# Substitutions in an antibody Fv against an EthD domain-containing protein

Target, an EthD domain-containing protein: MFVRCAFFKGKIKDGMEADFHIHWRENLLPLWSAFPNLQELRVMREVESDDPDSPFPLVMAMKFKTRDDIEEALNSPTRWQSKEVSKRLFDMFDGHVIHTVFAADQFDPM

Starting Fv, numbered sequentially along each chain: VH: EVQLVQSGAEVKKPGASVKVSCKASGYTDIFYYTHWVRQAPGQGLEWIGGIIFVNGRAKYRQKFQGRVTMTADTSTSTVYMELSSLRSEDTAVYYCARKGLVPFLVPNPDNHPVWGQGTLVTVSS VL: DVQVTQSPSSLSASVGDRVTITCRSSQSIDEYYAPYALSWYLHKPGKAPQLLIYEASKRASGVPDRFSGSGSGTDFTLTISSLQPEDFATYYCMQIDFIILTFGQGTKVEIK

This is the structural model for those sequences.
């Protein structure tokens, strides 16, 4: 299986933390959840880091079965709309987004 | 200027099924989701489920799981809710409500839900 | 099942009264979002529900200033500062978790 991650590298602007999280939760989450071929979506907020200057306030992970499934999702109208809606998110954010695709294995705990 | 127009009132016998339609008129897109909400006589508002129009994925309240199916027809801009194995307790007014996934494509500035007029379903022997 | 608890179930009031309705939302929603995941609706028989408050405290377009919402954690309040004749209706809080909606039981506001 494959996981495409979006790492929000930077800092949420002063006084905008609540609006930042409300915007993605209300306006992007529905679009992200509607990506073609998506099997699982996780949106993770940093609560602590051993790096006191950690630059990752938000990480989004999308699980897909194959890399071709990722390419189909990225070329979808839903993905294009999510980019447009993300503009307001970036107005509240000093930084950039890094996208990385991981080949992932899943193991049940013993 | 989007309006939601629901199908007309239905009278059904216990054990039958009903399928209520909710058609969007005016400007429409594919990036919205539709909720179904009902009110039985003397009861409060009750969420039944919701469907994302673009991918047809639905979630249902556990109470209705196994008796309700929601579908979307992209060619007609219509969403359907079908409720099976009807009981007298299912007598209610059924509403659809639409909320856009993309704020700048909706007709209202706060992305407020648009509601249908309601459909009375009466289940009687 | 997720439950949203609303109180009181009914109240009697006079025109001009200050009315307060409370709601406790489900703790199944992420703690960071839960304080904003609540709306208030007004409902009269024969009419579609009318949105009053969204994101706990934001007044919907066209809703009079006498309606206000506030929240702390998972506890929420709708306040009508000076009740008007058109405000006699049933009020619902509603928790939003993406596509899943959960209504409170409702509060019927009746004329005294």
């Amino acid at each position: 299986m494959f996981v495409r991650c979006a790492f929000f590298k930077g800092k949420i602007k002063d006084g905008m933390e609540a609006d930042f999280h409300i915007h993605w939760r209300e306006n992007l989450l529905p679009l992200w959840s509607a990506f073609p071929n998506l099997q699982e979506l996780r949106v993770m907020r940093e609560v602590e880091s051993d790096d006191p200057d950690s630059p990752f306030p938000l990480v989004m992970a999308m699980k897909f079965k194959t890399r071709d499934d990722i390419e189909e999702a990225l070329n979808s109208p839903t993905r294009w709309q999510s980019k447009e809606v993300s503009k307001r998110l970036f107005d509240m954010f000093d930084g950039h987004v890094i996208h990385t695709v991981f080949a992932a294995d899943q193991f049940d705990p013993m | 200027e989007v309006q939601l127009v629901q199908s007309g009132a239905e009278v059904k016998k216990p054990g039958a099924s009903v399928k209520v339609s909710c058609k969007a008129s005016g400007y429409t897109d594919i990036f919205y989701y539709t909720h179904w909400v009902r009110q039985a006589p003397g009861q409060g508002l009750e969420w039944i489920g919701g469907i994302i129009f673009v991918n047809g994925r639905a979630k249902y309240r556990q109470k209705f799981q196994g008796r309700v199916t929601m579908t979307a027809d992209t060619s007609t801009s219509t969403v359907y809710m079908e409720l099976s194995s009807l009981r007298s307790e299912d007598t209610a007014v059924y509403y659809c409500a639409r909320k856009g996934l993309v704020p700048f494509l909706v007709p209202n500035p706060d992305n407020h839900p648009v509601w249908g007029q309601g459909t009375l379903v009466t289940v009687s022997s | 099942d997720v439950q949203v608890t609303q109180s009181p179930s009914s109240l009697s009031a006079s025109v001009g009264d200050r009315v307060t309705i409370t709601c406790r939302s489900s703790q199944s929603i992420d703690e960071y979002y839960a304080p904003y995941a609540l709306s208030w609706y007004l409902h009269k028989p024969g009419k579609a529900p009318q949105l009053l408050i969204y994101e706990a405290s934001k007044r919907a377009s066209g809703v009079p200033d006498r309606f206000s919402g506030s929240g702390s954690g998972t506890d929420f309040t709708l306040t009508i500062s000076s009740l008007q004749p058109e405000d006699f209706a049933t009020y619902y809080c509603m928790q939003i978790d993406f596509i899943i909606l959960t209504f409170g039981q409702g509060t019927k506001v009746e004329i005294k």

All structures and effects described here were computed, not measured.

## Design 1: VH V102I + L105I + P109D

In CDR-H3, V102 rested against target L31 and V85, L105 grazed target Q81, and P109 made no consistent contact. The predicted effect was unfavorable for binding. No reliable pose emerged, so the cause remained unclear.

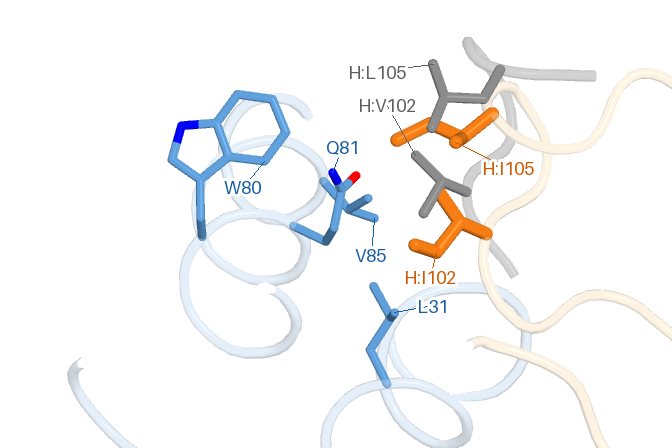
VH V102I and L105I, with old side chains gray, new ones orange, and target L31, W80, Q81 and V85 blue. In every panel, a dashed line is a polar contact in that particular model; some don't hold up in repeat predictions, and the text doesn't count them.

## Design 2: VL Y36P

Y36 in CDR-L1 lay against target I22. Going by the prediction, Y36P weakened binding. The Fv could not be placed with confidence, but proline may have given up that contact or distorted the loop.

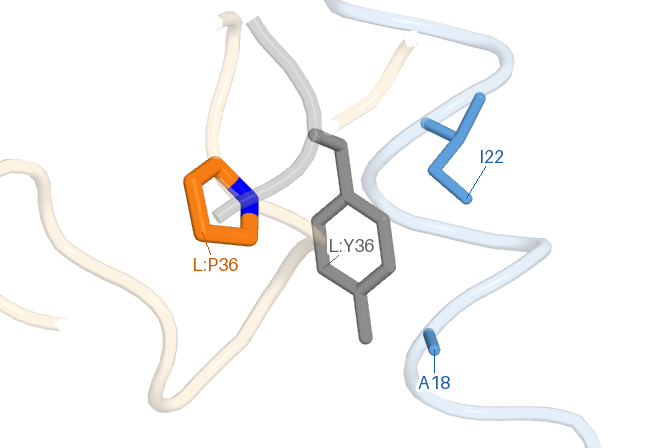
VL Y36P with target A18 and I22.

## Design 3: VH F31S + V102L

F31 in CDR-H1 covered target P77, T78 and Q81, while VH V102 met target L31 and V85. In this model, the pair appeared to leave the Fv worse at binding. The pose was uncertain. Serine would offer much less packing surface than phenylalanine, though either substitution could have been responsible.

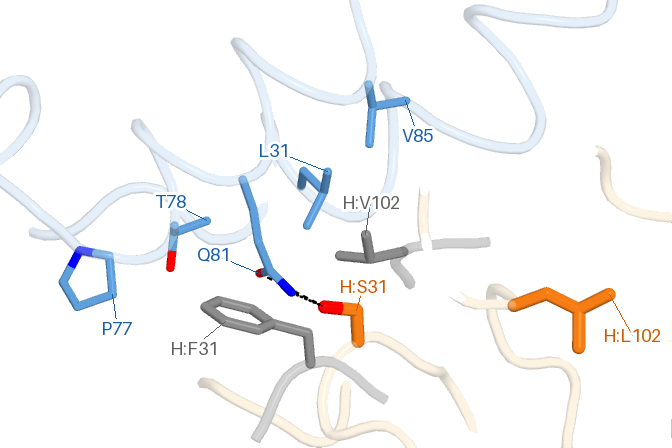
VH F31S and V102L with target L31, P77, T78, Q81 and V85.

## Design 4: VH I52V + VH R57I + VL D30Y

In CDR-H2, I52 brushed target A34 and R57 hydrogen-bonded to the backbone of target L38. In CDR-L1, D30 formed a salt bridge with target R45. With these substitutions, predicted binding got worse. There was no dependable pose, but isoleucine cannot make that hydrogen bond, nor tyrosine that salt bridge, and either loss may have mattered.

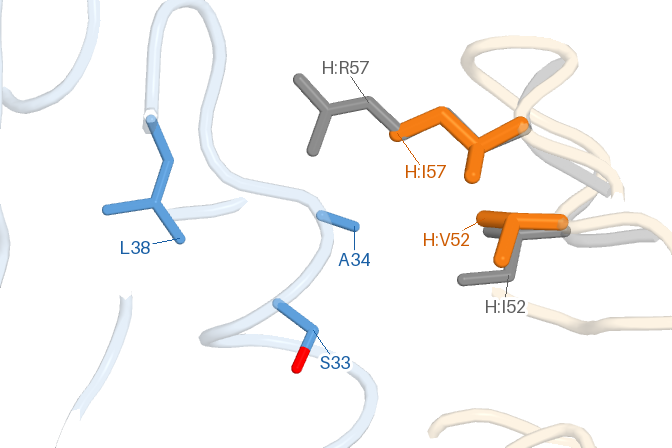
VH I52V and R57I laid onto the earlier pose, with target S33, A34 and L38.

## Design 5: VH P103N + VL F98W

P103 in CDR-H3 touched target N27, and F98 in CDR-L3 sat against target L29, P30 and S33. This Fv was a weaker predicted hit than the parent sequence. Its placement was unresolved. Losing proline might have loosened CDR-H3, or tryptophan might have been too bulky.

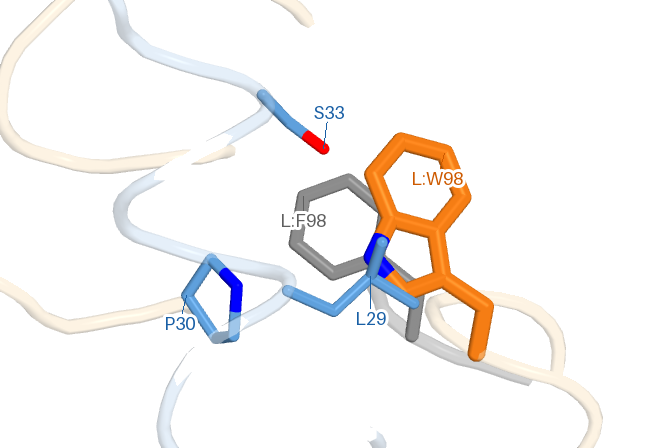
VL F98W with target L29, P30 and S33.

## Design 6: VL D30T + F98Y

VL D30 paired with target R45, and VL F98 contacted target L29, P30 and S33. The computed effect on binding was unfavorable, and no trustworthy pose resulted. Possible costs were the missing negative charge and a new hydroxyl beside a largely nonpolar patch.

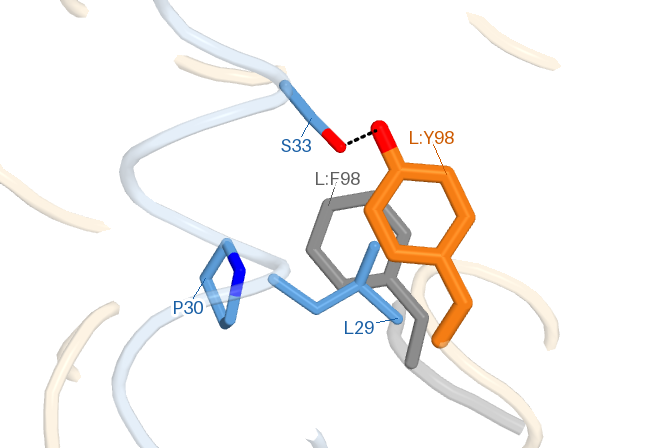
VL F98Y with target L29, P30 and S33.

## Design 7: VH P103T

VH P103, which leaned on target N27, was now replaced alone. My reading of the prediction was that P103T weakened binding. The pose was again uncertain. Both designs lacking this proline fared worse, suggesting that its rigid ring helped shape CDR-H3.

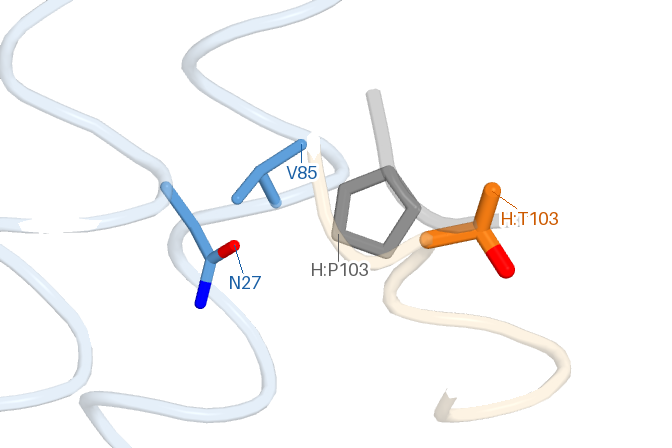
VH P103T with target N27 and V85.

## Design 8: VL Y36K

VL Y36 presented an uncharged ring to target I22. In the model, lysine appeared to make the Fv a better binder. K36 kept the I22 contact and added a salt bridge to target E26. Lysine probably suited this helix because its hydrocarbon stem could pack while its charged tip reached the glutamate, a combination neither tyrosine nor proline offers.

Elsewhere, VH N55 gained a hydrogen bond to the backbone of target A34, VH P103 reached target E26, and VL Y32 reached target A18. This became the parent sequence.

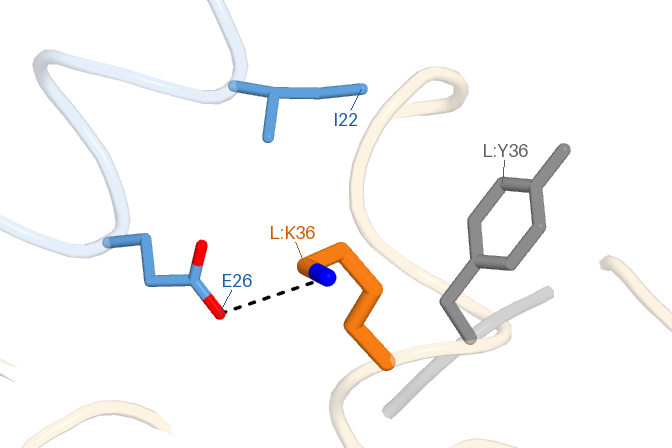
VL Y36K with target I22 and E26, the old binder laid onto the new pose.

## Design 9: VH R57T + VL F98Y

VH R57 hydrogen-bonded to the backbone of target L38, and VL F98 lay over target L29, P30 and S33. When it came to this pair, modelled binding got much worse, with no reliable pose. Threonine was probably too short to reach that backbone, but F98Y had also appeared in an earlier setback, so neither could be singled out.

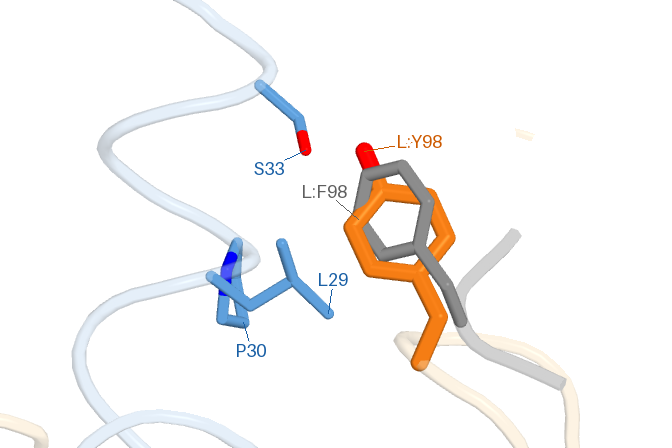
VL F98Y beside target L29, P30 and S33.

## Design 10: VH P109D + VL L38F

Neither P109 in CDR-H3 nor L38 in CDR-L1 touched the target consistently. The resulting Fv was a stronger predicted hit than the parent sequence and replaced it. The new residues also lacked stable contacts, although VH L101 regained packing against target L31. An indirect effect on loop shape was possible, but the contacts did not establish one.

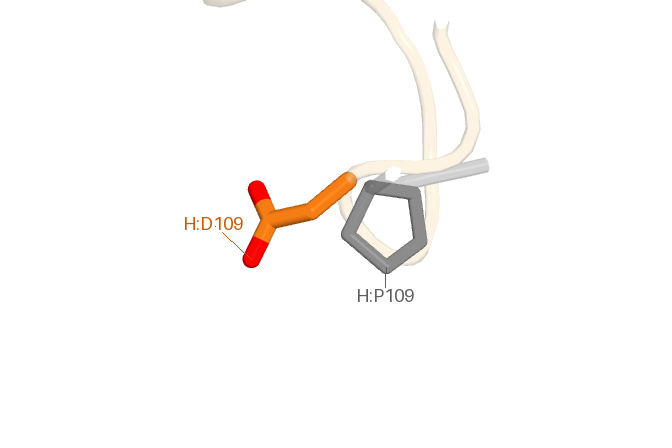
VH P109D, with no target residue close enough to draw.

## Design 11: VH F104L + VL I99P

In the parent sequence, F104 in CDR-H3 contacted target H23, N27 and R88, and its backbone hydrogen-bonded to N27. I99 in CDR-L3 had no regular target partner. The predicted effect was favorable for binding, and both substitutions were kept.

VH L104 retained the hydrogen bond and the N27 and R88 contacts, so an aromatic ring seemed unnecessary. VL P99 made no consistent contact, and VL Y33 lost its packing against target E26. These contacts did not explain the gain, though proline may have stiffened CDR-L3.

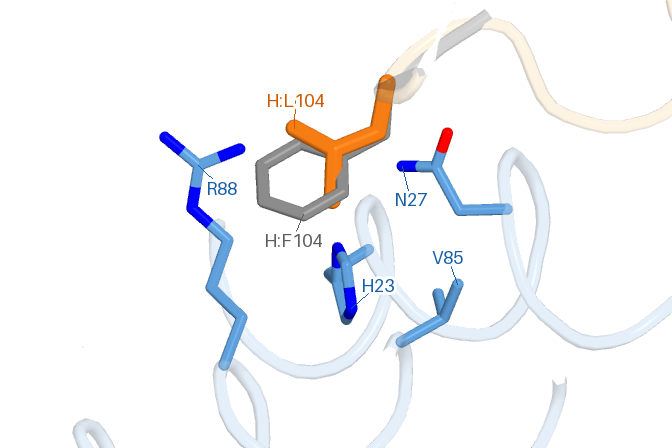
VH F104L with target H23, N27, V85 and R88.

## Design 12: VH R57W + L101F

VH R57 still bonded to the backbone of target L38, while L101 in CDR-H3 nestled against target P30 and L31. Judging from the prediction, the pair weakened binding greatly.

F101 kept both partners, but W57 found no stable contact and the pose shifted. VH V102 lost target V85, VH P103 lost target E26, and VH L104 lost its hydrogen bond to target N27. Removing the arginine anchor, adding bulk, or both may have displaced CDR-H3.

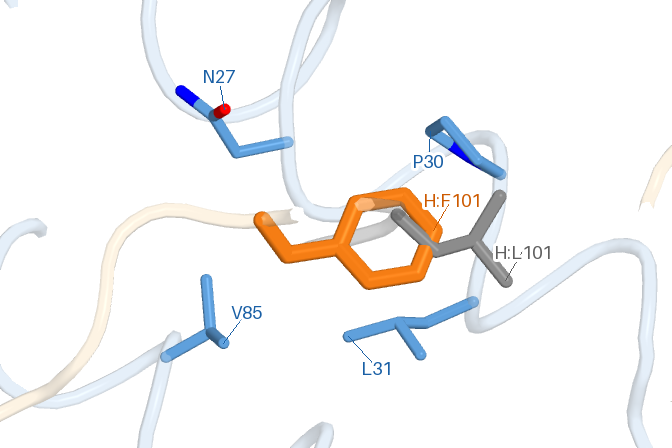
VH L101F with target N27, P30, L31 and V85, the old binder laid onto the new pose.

## Design 13: VH F31Q + VL Y32Q

VH F31 spanned target L31, P77, T78 and Q81, and Y32 in CDR-L1 lay along target A18, H21 and I22. In this model, the two glutamines appeared to leave the Fv far worse at binding.

VH Q31 hydrogen-bonded to target T78 and Q81, while VL Q32 only skimmed target A18 and I22. VH L101 and V102 also lost target L31 and V85, respectively. The new hydrogen bonds apparently could not make up for broad aromatic packing against these helices.

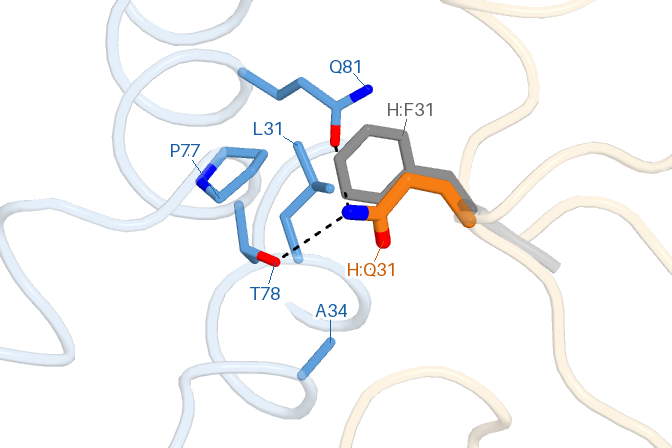
VH F31Q with target L31, A34, P77, T78 and Q81.

## Design 14: VH Y33I + VH G100P + VL I29L

Y33 in CDR-H1 and G100 in CDR-H3 had no persistent target contacts, and I29 in CDR-L1 just grazed target R25. With these three, predicted binding got better, and all were retained.

The new residues were no more engaged than the old ones. VL Y33 regained target E26, while VH L101 lost target L31 and VH P103 lost target E26. Proline may have helped preorganize CDR-H3, but the contacts gave no clear explanation.

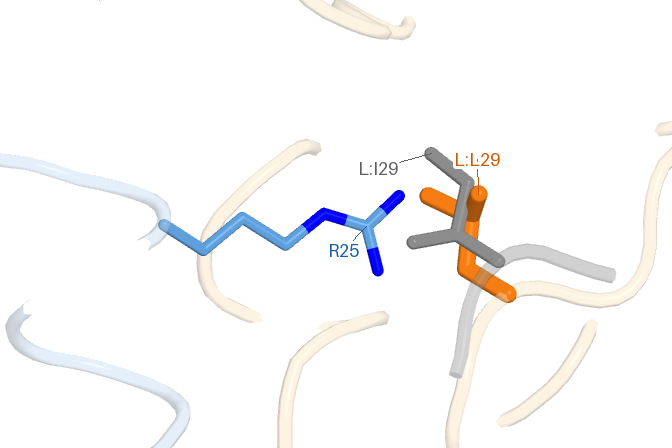
VL I29L with target R25.

## The combination: VH Y33I + G100P + F104L + P109D and VL I29L + Y36K + L38F + I99P

Design 14 was the best overall, with a confidently modelled interface and far better predicted binding than the starting Fv.

Final sequence: VH: EVQLVQSGAEVKKPGASVKVSCKASGYTDIFYITHWVRQAPGQGLEWIGGIIFVNGRAKYRQKFQGRVTMTADTSTSTVYMELSSLRSEDTAVYYCARKPLVPLLVPNDDNHPVWGQGTLVTVSS VL: DVQVTQSPSSLSASVGDRVTITCRSSQSLDEYYAPKAFSWYLHKPGKAPQLLIYEASKRASGVPDRFSGSGSGTDFTLTISSLQPEDFATYYCMQIDFPILTFGQGTKVEIK

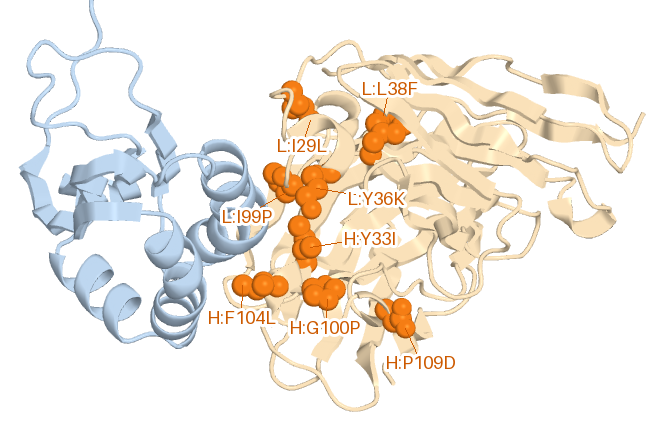
The final complex, with the target pale blue, the binder pale orange, and side chains that differ from the start as orange spheres.

The predictions favored complementary charges: VL K36 beside target E26, the only gain traced to a single substitution, along with the retained VL D30 beside target R25 and R45. VL D97 also paired with target R25 but was never varied.

They also favored aromatics against the target's helices at VH F31, VL Y32 and VL F98, and a long hydrogen-bond donor at VH R57 reaching the backbone of target L38 and Q39. CDR-H3 did best with aliphatic L101, V102, L104 and L105 around P103.

The predictions argued against proline at VL 36 and against replacing VH P103. On the less direct evidence of combined substitutions, I would also avoid polar replacements for VH F31 or VL Y32, larger side chains at VH L101 or VL F98, and losing VH R57 or VL D30.